# An antibody Fv against a bacterial DUF4188 domain-containing protein

The target was a bacterial DUF4188 domain-containing protein, with this sequence: MVQIGRFTAKHDGPLVVFLIGMRVNNWLRWREWLPVASAMGPMLSYLHQHPETGFLGANGPFFSPNFREIVTVQYWRSAEDLERFARQDPHLHPEAWRRFFRQSFKGGAVGIWHETYRAEAGAFESVYDNMPPYGLARATKAVPVRGKLESMRGRLSGSLGDSPRESAGPGP

The starting design was an antibody Fv: VH: QVQLVQSGAEVKKPGASVKVSCKAFGYTFDFQFYHWVRQAPGQGLEWVGWIIPSLDWINYAQKFQGRVTMTRDTSISTAYMELSRLRSDDTAVYYCARFNLDRWALDIWGQGTMVTVSS VL: DIQMTQSPSSVSASVGDRVTIACRASESIDNLLNWYQQRPGKAPQLLIYAFSNLYSGVPSRFSGSGSGTDFTLTINSLQPEDFATYYCQQANLPRLTFGGGTKLEIK

Co-folded model of the target and the binder:
Amino acid sequence: MVQIGRFTAKHDGPLVVFLIGMRVNNWLRWREWLPVASAMGPMLSYLHQHPETGFLGANGPFFSPNFREIVTVQYWRSAEDLERFARQDPHLHPEAWRRFFRQSFKGGAVGIWHETYRAEAGAFESVYDNMPPYGLARATKAVPVRGKLESMRGRLSGSLGDSPRESAGPGP
Amino acid sequence: QVQLVQSGAEVKKPGASVKVSCKAFGYTFDFQFYHWVRQAPGQGLEWVGWIIPSLDWINYAQKFQGRVTMTRDTSISTAYMELSRLRSDDTAVYYCARFNLDRWALDIWGQGTMVTVSS
Amino acid sequence: DIQMTQSPSSVSASVGDRVTIACRASESIDNLLNWYQQRPGKAPQLLIYAFSNLYSGVPSRFSGSGSGTDFTLTINSLQPEDFATYYCQQANLPRLTFGGGTKLEIK
């Protein structure tokens, strides 16, 4: 599972990084936080089976040391695709589930959050060293770090759909 | 009526592994926590870890990280605890217990499984 | 990891006496403190949950109190069946910890 050596993600064009998470504010109010927690797994399972949604893959879930905070990092083709999924999927956003989340906010026993970042082509890069398939490389395609990809600038340019000559000298 | 029934006593040599089962009797409960607690002869209670079978959420006491594995088979309502690289100081009665969500406490305990580690 | 300090480690008392057992957490546990009774050769049994609530069937001579980090179990008018070992336990996830126990012996 661990891949010895350095690899990076190969993904042409733009992408979206979507962070989504929850926090248990009161353990005793399990009727409020447990359904939120139980919804996360089926949603990800659905997305992994339905790449036509624009979902590329996910990393996590990650838990805080006190186990109250859970976050998942998702990779999407576009913000439009993510918004379409969030608005229009009857399988994973039933009326009862949406009503329940409003109840949870009102009571305060569970919190939910998300952050969405759009990255244009040329605005992202990654490096993994002695890692299993991970992050963006798992969500897209893992390729060895070789040639122009040995510099940050070379890896940034990789999403522009080319492999030109060496990048400019040492830069940020 | 919920009841927890554990597998029988085990005698093991140092370095071996042991797997203790805990079968729940009663109706299916989707979000039950199963806790494992041990008690060495003449000693107090020591929490080993917990699993929530329906979420596949697991947490182990730091002392047991890397040596304990908790699993479940929901089709037969059974939780498992496996402890590897056994040492003589792992000799204890191992209990499974249900964590009641409304009381936030361990309200039903199995009968215990004696694990003896001796050369 | 939250440390639970329980005192005394043992106590000798007579039937009819009042006994108090203390339990201290190394940090606040949001009053998620339970008490268990364990008779020799038996599995523990829940006695008090959420620091002060008696479990079903537990006699009213048992009571729990405290807040923050300091909690007590009180037994008024000891009965012969009360001679057992008592454990406190914090349940503020992810990790649970027990106190060291208090053995209550007949004098």
């Amino acid at each position: 599972m661990v891949q010895i050596g350095r690899f990076t993600a190969k993904h042409d064009g733009p992408l979206v990084v979507f962070l989504i998470g929850m926090r248990v504010n009161n353990w005793l109010r399990w009727r409020e936080w447990l359904p939120v927690a139980s919804a996360m797994g089926p949603m990800l399972s659905y997305l992994h089976q339905h790449p036509e949604t624009g979902f590329l893959g996910a990393n996590g879930p990650f838990f805080s040391p006190n186990f109250r905070e859970i976050v998942t990092v998702q990779y999407w083709r576009s913000a439009e695709d993510l918004e379409r999924f969030a608005r229009q999927d009857p399988h994973l956003h039933p009326e009862a589930w949406r009503r329940f989340f409003r109840q949870s906010f009102k009571g305060g026993a569970v919190g939910i959050w998300h952050e969405t970042y759009r990255a244009e082509a040329g605005a992202f890069e990654s490096v993994y060293d002695n890692m299993p398939p991970y992050g963006l490389a798992r969500a897209t395609k893992a390729v060895p770090v070789r040639g122009k990809l040995e510099s940050m600038r070379g890896r940034l340019s990789g999403s522009l759909g080319d492999s030109p000559r060496e990048s400019a000298g040492p830069g940020p | 009526q919920v009841q927890l029934v554990q597998s029988g006593a085990e005698v093991k040599k140092p370095g071996a592994s042991v797997k203790v089962s805990c079968k729940a009797f009663g109706y299916t409960f989707d979000f039950q926590f199963y806790h494992w607690v041990r008690q060495a002869p003449g000693q107090g209670l020591e929490w080993v870890g917990w699993i929530i079978p329906s979420l596949d959420w697991i947490n182990y006491a730091q002392k047991f990280q890397g040596r304990v594995t908790m699993t479940r088979d929901t089709s037969i309502s059974t939780a498992y605890m496996e402890l590897s690289r056994l040492r003589s100081d792992d000799t204890a009665v191992y209990y499974c217990a249900r964590f009641n969500l409304d009381r936030w406490a361990l309200d039903i305990w199995g009968q215990g499984t004696m694990v003896t580690v001796s050369s | 990891d939250i440390q639970m300090t329980q005192s005394p480690s043992s106590v000798s008392a007579s039937v009819g006496d009042r006994v108090t057992i203390a339990c201290r957490a190394s940090e606040s546990i949001d009053n998620l403190l339970n008490w268990y009774q364990q008779r020799p050769g038996k599995a523990p049994q829940l006695l008090i949950y959420a620091f002060s609530n008696l479990y079903s069937g537990v006699p009213s001579r048992f009571s729990g109190s405290g807040s923050g980090t300091d909690f007590t179990l009180t037994i008024n008018s000891l009965q012969p069946e009360d001679f057992a070992t008592y454990y406190c336990q914090q349940a503020n996830l992810p990790r649970l910890t027990f106190g060291g126990g208090t053995k209550l012996e007949i004098k």

All structures and outcomes described here were computed predictions, untested by experiment. Numbering is sequential along each chain; binder residues are marked VH or VL, and unmarked residues belong to the target.

At the start, CDR-H3 sat against a tryptophan-rich stretch of loop and helix. VH Trp104 packed against Trp27, Leu28 and Trp33, VH Leu101 and VH Asp102 both hydrogen-bonded to Trp30, and the aspartate formed a salt bridge with Arg31. In CDR-H2, VH Leu55 lay on helical Ala37 and Ser38, while VH Trp57 reached Ala37, Phe63, Phe67 and Ile70. The light chain met Trp27, Leu28 and the segment from Asn66 to Arg68.

Candidate 1. When VL Leu32Gly + VL Leu93Ile was applied, binding was predicted to weaken greatly. The leucines, in CDR-L1 and CDR-L3, had covered Leu28 and Trp27 respectively, and the variant could not be placed reliably on the target. Glycine removes a nonpolar side chain and loosens the backbone, a plausible cause, although the edits were not separated. The starting design remained the parent sequence.

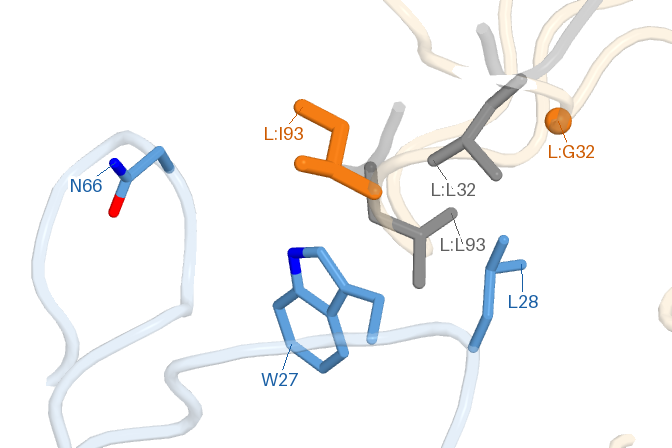
VL Leu32Gly + VL Leu93Ile near Trp27, Leu28 and Asn66, with old side chains gray, new ones orange and target residues blue. Only one of the repeated predictions is pictured each time, with dashes for its possible hydrogen bonds; the discussion ignores those that don't recur across predictions.

Candidate 2. Given VH Ile52Phe + VL Leu93Pro, the Fv was expected to bind better. In CDR-H2, VH Ile52 had made no lasting contact, whereas phenylalanine grazed Leu34. The proline kept the leucine's packing against Trp27, and VH Trp57 exchanged Phe63 and Ile70 for Leu34. The ring's longer reach or a stiffer CDR-L3 may have helped. Both edits entered the parent sequence.

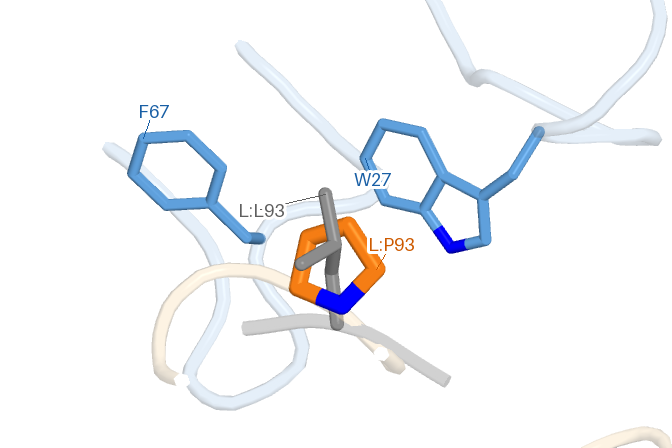
VL Leu93Pro beside Trp27 and Phe67.

Candidate 3. Set against the new parent sequence, VH Phe52Asp was inferior in predicted binding. The light touch on Leu34 disappeared, and aspartate found no steady partner. A short, charged side chain probably suited this nonpolar neighbourhood poorly, and the edit was dropped.

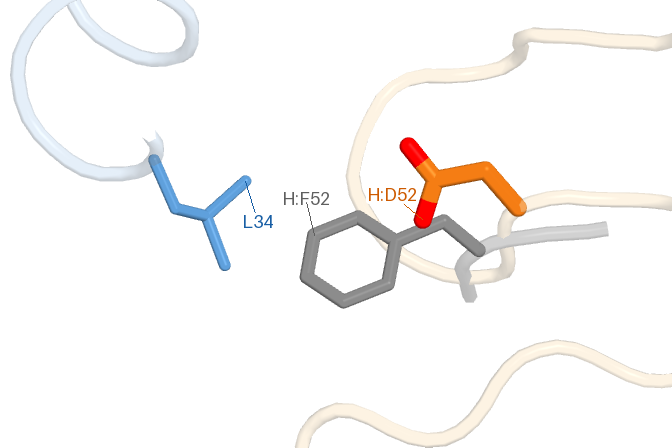
VH Phe52Asp beside Leu34.

Candidate 4. In the VH Asp102Glu variant, the modelled hold on the target was far weaker. Aspartate had engaged both Trp30 and Arg31; glutamate kept only the salt bridge to Arg31, although the backbone of VH Leu101 gained a hydrogen bond to Trp30. In this pose, the extra methylene apparently prevented the carboxylate from serving both partners. The parent sequence stood.

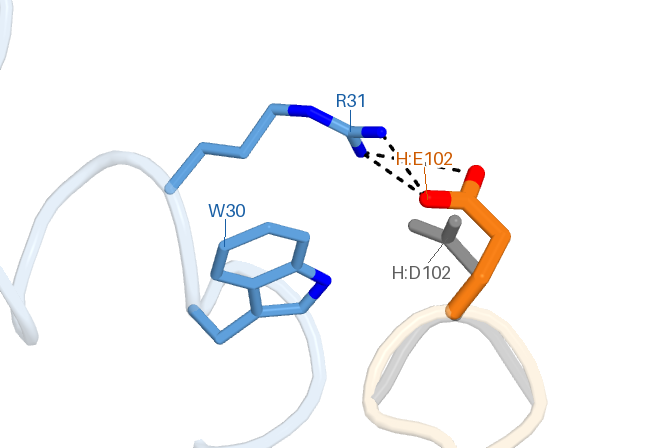
VH Asp102Glu with Trp30 and Arg31.

Candidate 5. With VH Trp104Leu applied, binding was computed to weaken sharply. The indole had spanned Trp27, Leu28 and Trp33, and with leucine no dependable pose emerged. Leucine is also hydrophobic, but presumably lacked the broad, flat surface that this patch required. Tryptophan was retained.

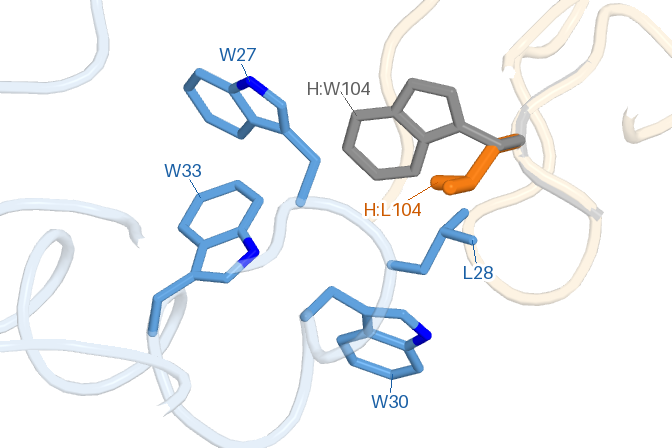
VH Trp104Leu laid onto the earlier pose, among Trp27, Leu28, Trp30 and Trp33.

Candidate 6. Given VH Leu55Thr + VH Trp57Gln, the Fv was predicted to bind worse. The leucine had rested on Ser38, and the tryptophan on Leu34, Ala37 and Ser38. The variant adopted a different pose, with threonine against Gly60 and Phe62 and glutamine just brushing Pro61, Phe62 and Phe63. The smaller, more polar pair seemed unable to hold its place on the helix, and neither edit was kept.

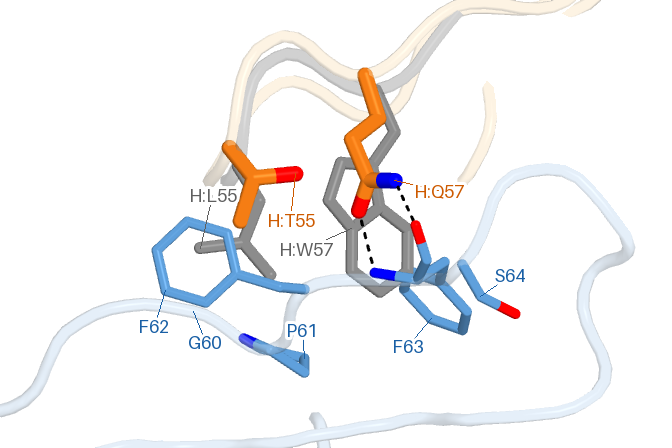
VH Leu55Thr + VH Trp57Gln near Gly60 through Ser64, with the old binder laid onto the new pose.

Candidate 7. Compared with the parent sequence, VH Asp102Tyr + VL Asn92Ile was far inferior in computed binding. The aspartate had bonded to Trp30 and Arg31, and the CDR-L3 asparagine had hydrogen-bonded to Trp27. The variant had no well-defined position on the target and was discarded. Loss of these polar links was a likely cause, though each edit's share was unknown.

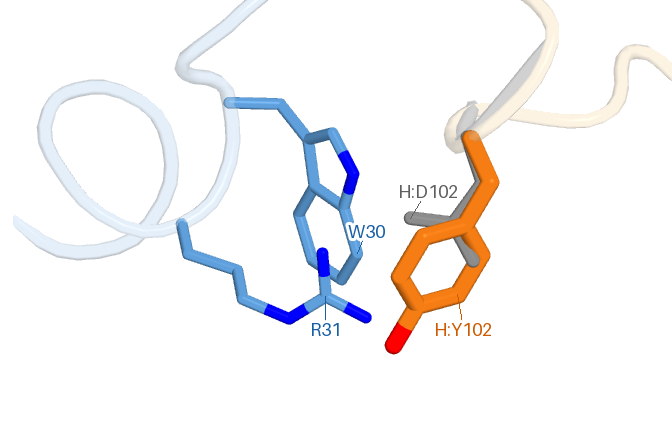
VH Asp102Tyr laid onto the earlier pose, beside Trp30 and Arg31.

Candidate 8. In the VH Asp102Leu variant, the predicted hold was much weaker. Leucine resembles aspartate in shape, but could neither accept a hydrogen bond from Trp30 nor pair with Arg31, and no convincing complex formed. This single edit pointed to the value of the carboxylate, and the parent sequence was unchanged.

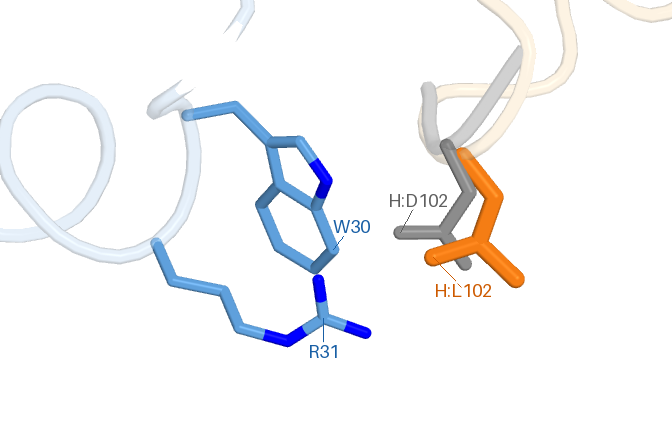
VH Asp102Leu laid onto the earlier pose, beside Trp30 and Arg31.

Candidate 9. When VH Phe31Asp + VH Leu55Ile was applied, binding was predicted to strengthen. In CDR-H1, a phenylalanine that had only skimmed Leu34 became an aspartate hydrogen-bonded to Ser38. VH position 55 moved from Ser38 to Met40 and Gly41, and the pose shifted. VH Phe33 gained Trp33, VH Phe52 gained Ala37, and VH Ser54 bonded to the Ser38 backbone. Meanwhile VH Trp57 left Leu34, VH Trp104 left Trp33, and VH Asp102 lost its hydrogen bond to Trp30. A better fit along the helix may have outweighed these losses. Both edits were carried forward, with the credit undivided.

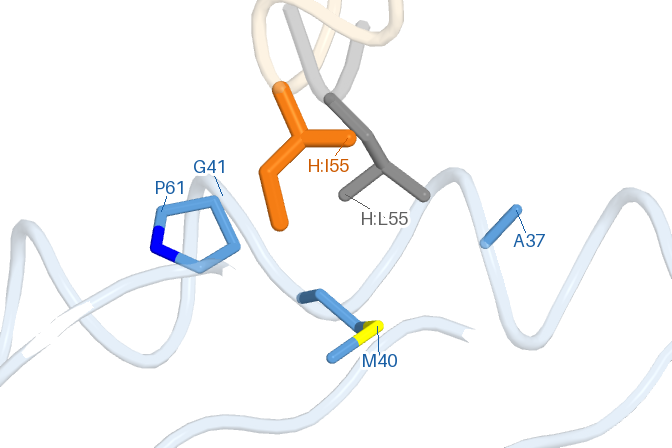
VH Leu55Ile near Ala37, Met40, Gly41 and Pro61, with the old binder laid onto the new pose.

Candidate 10. Given VH Phe52Glu + VH Ile55Leu, the Fv was expected to bind far worse. The phenylalanine had by now covered Leu34, Ala37 and Ser38, and the isoleucine Met40 and Gly41; the variant found no reliable seat. Since leucine had been tolerated at VH position 55 earlier, a charge against the largely nonpolar helix face was the likelier cause. Both edits were rejected.

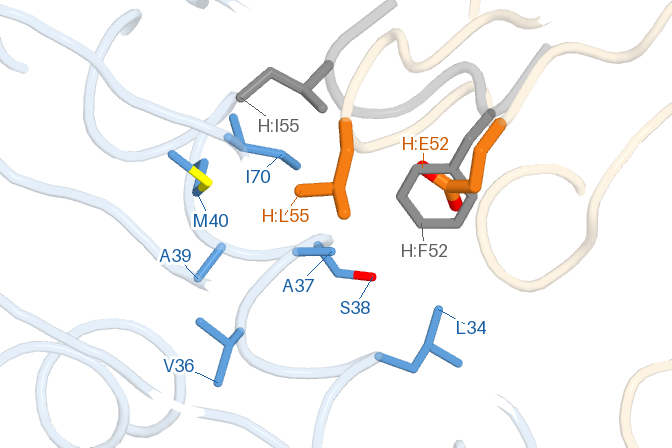
VH Phe52Glu + VH Ile55Leu laid onto the earlier pose, near Leu34, Ala37, Ser38 and Met40.

Candidate 11. Set against the current parent sequence, VH Asp102Glu was superior in predicted binding. The salt bridge to Arg31 persisted, VL Pro94 moved from Phe67 to Trp27, and VH Ser54 lost its bond to Ser38. In candidate 4 this same edit had cost a hydrogen bond to Trp30, but the shifted pose no longer had that bond to lose. The longer acid perhaps now reached Arg31 more comfortably. It joined the parent sequence.

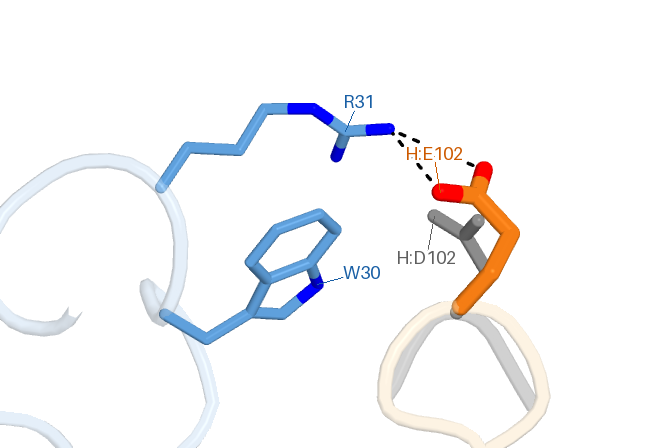
VH Asp102Glu beside Trp30 and Arg31.

Candidate 12. In the VH Asp31His + VH Phe52Leu variant, the computed hold was weaker. Histidine preserved the hydrogen bond to Ser38, but leucine kept only Leu34, giving up Ala37 and Ser38. Despite some new packing elsewhere, VH Ile55 lost Ile70, and VH Trp57 lost Val24 and its bond to the Phe67 backbone. Reduced coverage of the helix was a reasonable explanation, though histidine may have contributed. Neither edit was retained.

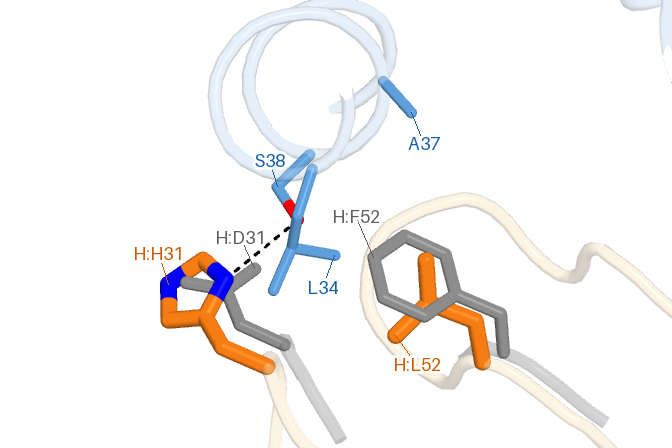
VH Asp31His + VH Phe52Leu with Leu34, Ala37 and Ser38.

Candidate 13. With VH Asp56Pro + VH Leu101Ile applied, binding was predicted to weaken severely. In CDR-H2, aspartate had grazed Phe63, and proline grazed Pro61 as well. The isoleucine still lay against Trp30, but traded Leu34 for Trp33 and lacked the backbone hydrogen bond. Neighbouring VH Glu102 lost its salt bridge. Branching near the backbone may have disturbed CDR-H3, or proline may have reshaped CDR-H2, which gained some contacts. The pair was dropped.

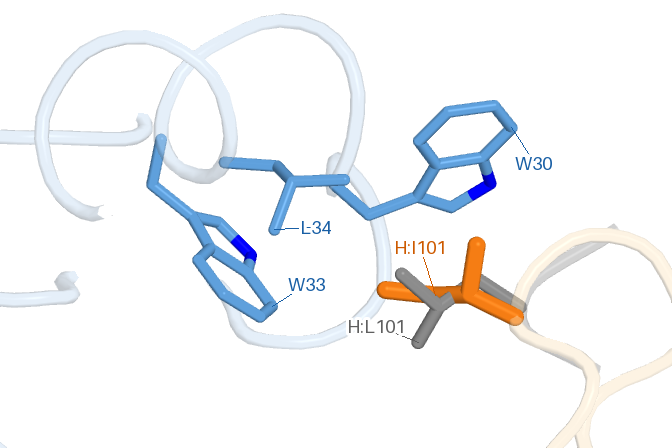
VH Leu101Ile among Trp30, Trp33 and Leu34.

Candidate 14. Given VH Asp31Thr + VH Glu102Ile, the Fv was expected to bind worse. Threonine replaced the hydrogen bond to Ser38 with faint contact on Leu34 and Ser38, while isoleucine leaned on Trp30 instead of pairing with Arg31. The added packing and a restored bond from VH Ser54 to Ser38 apparently did not repay the loss of both acids. The parent sequence stood.

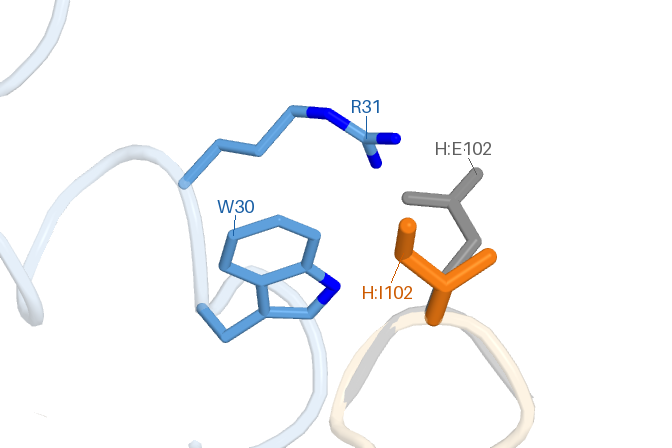
VH Glu102Ile beside Trp30 and Arg31.

Candidate 15. Against the parent sequence, VH Phe52Ser + VH Leu101Tyr was far inferior in modelled binding. Serine removed the ring lying across Leu34, Ala37 and Ser38, and tyrosine added bulk where leucine had fitted against Trp30 and Leu34. Either a gap or crowding could have been responsible, but there was no trustworthy pose to distinguish them. Both edits were discarded.

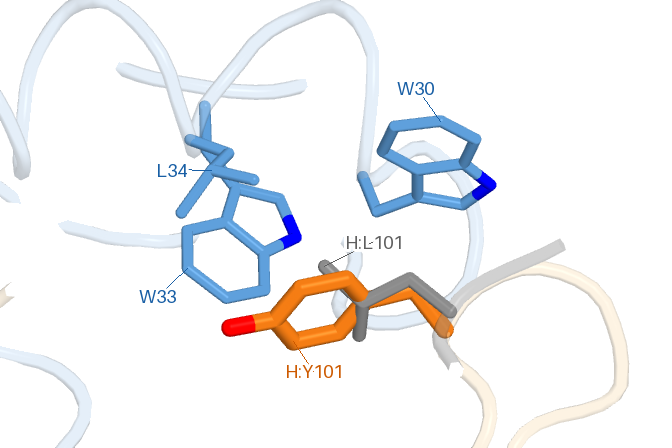
VH Leu101Tyr with Trp30, Trp33 and Leu34.

Candidate 16. In the VH Trp104Phe variant, the predicted hold was weaker. Phenylalanine retained Leu28 but lost Trp27, although VH Ser54 regained Ser38 and VL Pro94 regained Phe67. Together with the earlier leucine edit, this suggested that the full breadth of the indole mattered. Tryptophan stayed.

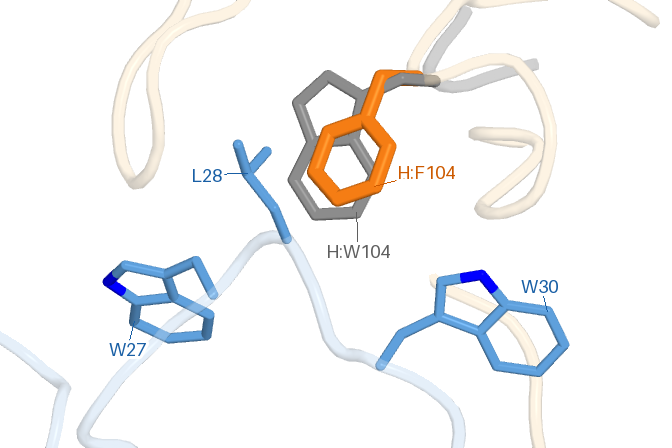
VH Trp104Phe near Trp27, Leu28 and Trp30.

The best design was candidate 11, carrying VH Phe31Asp + VH Ile52Phe + VH Leu55Ile + VH Asp102Glu + VL Leu93Pro. It was predicted to bind far better than the starting design, with moderate confidence in the modelled interface.

Its sequence was: VH: QVQLVQSGAEVKKPGASVKVSCKAFGYTFDDQFYHWVRQAPGQGLEWVGWIFPSIDWINYAQKFQGRVTMTRDTSISTAYMELSRLRSDDTAVYYCARFNLERWALDIWGQGTMVTVSS VL: DIQMTQSPSSVSASVGDRVTIACRASESIDNLLNWYQQRPGKAPQLLIYAFSNLYSGVPSRFSGSGSGTDFTLTINSLQPEDFATYYCQQANPPRLTFGGGTKLEIK

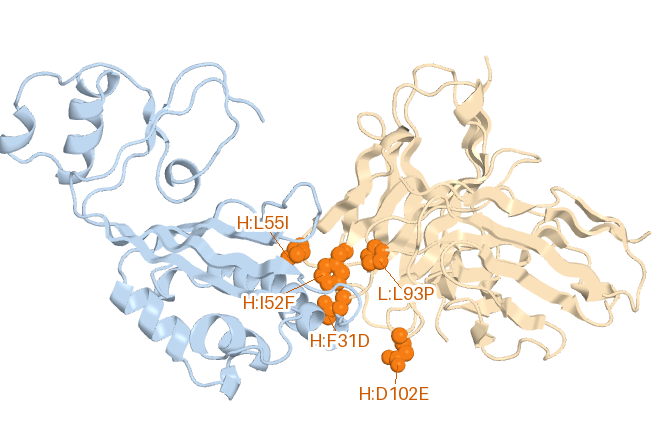
The final complex, with the target pale blue, the binder pale orange and side chains that differ from the start as orange spheres.

The predictions favored broad hydrophobic side chains over this target's nonpolar surface. Tryptophan at VH 104 covered Trp27 and Leu28, supported by VL Leu32, VL Pro93 and VL Pro94. Phenylalanine at VH 52 lay across Leu34, Ala37 and Ser38, with VH Ile55 against Met40 and Ile70. VH Trp57 spanned a patch including Val24, Trp33, Phe63 and Phe67, while VH Leu101 supplied packing and a backbone bond at Trp30.

The favored polar partners were an acid at VH 102 for Arg31, its best length depending on the pose, and a hydrogen-bonding aspartate at VH 31 for Ser38. Evidence was firmest at VH 52, 102 and 104, the only positions edited singly. The predictions argued against shrinking the aromatics at VH 52 and 104, placing an acid at VH 52, or removing the charge opposite Arg31.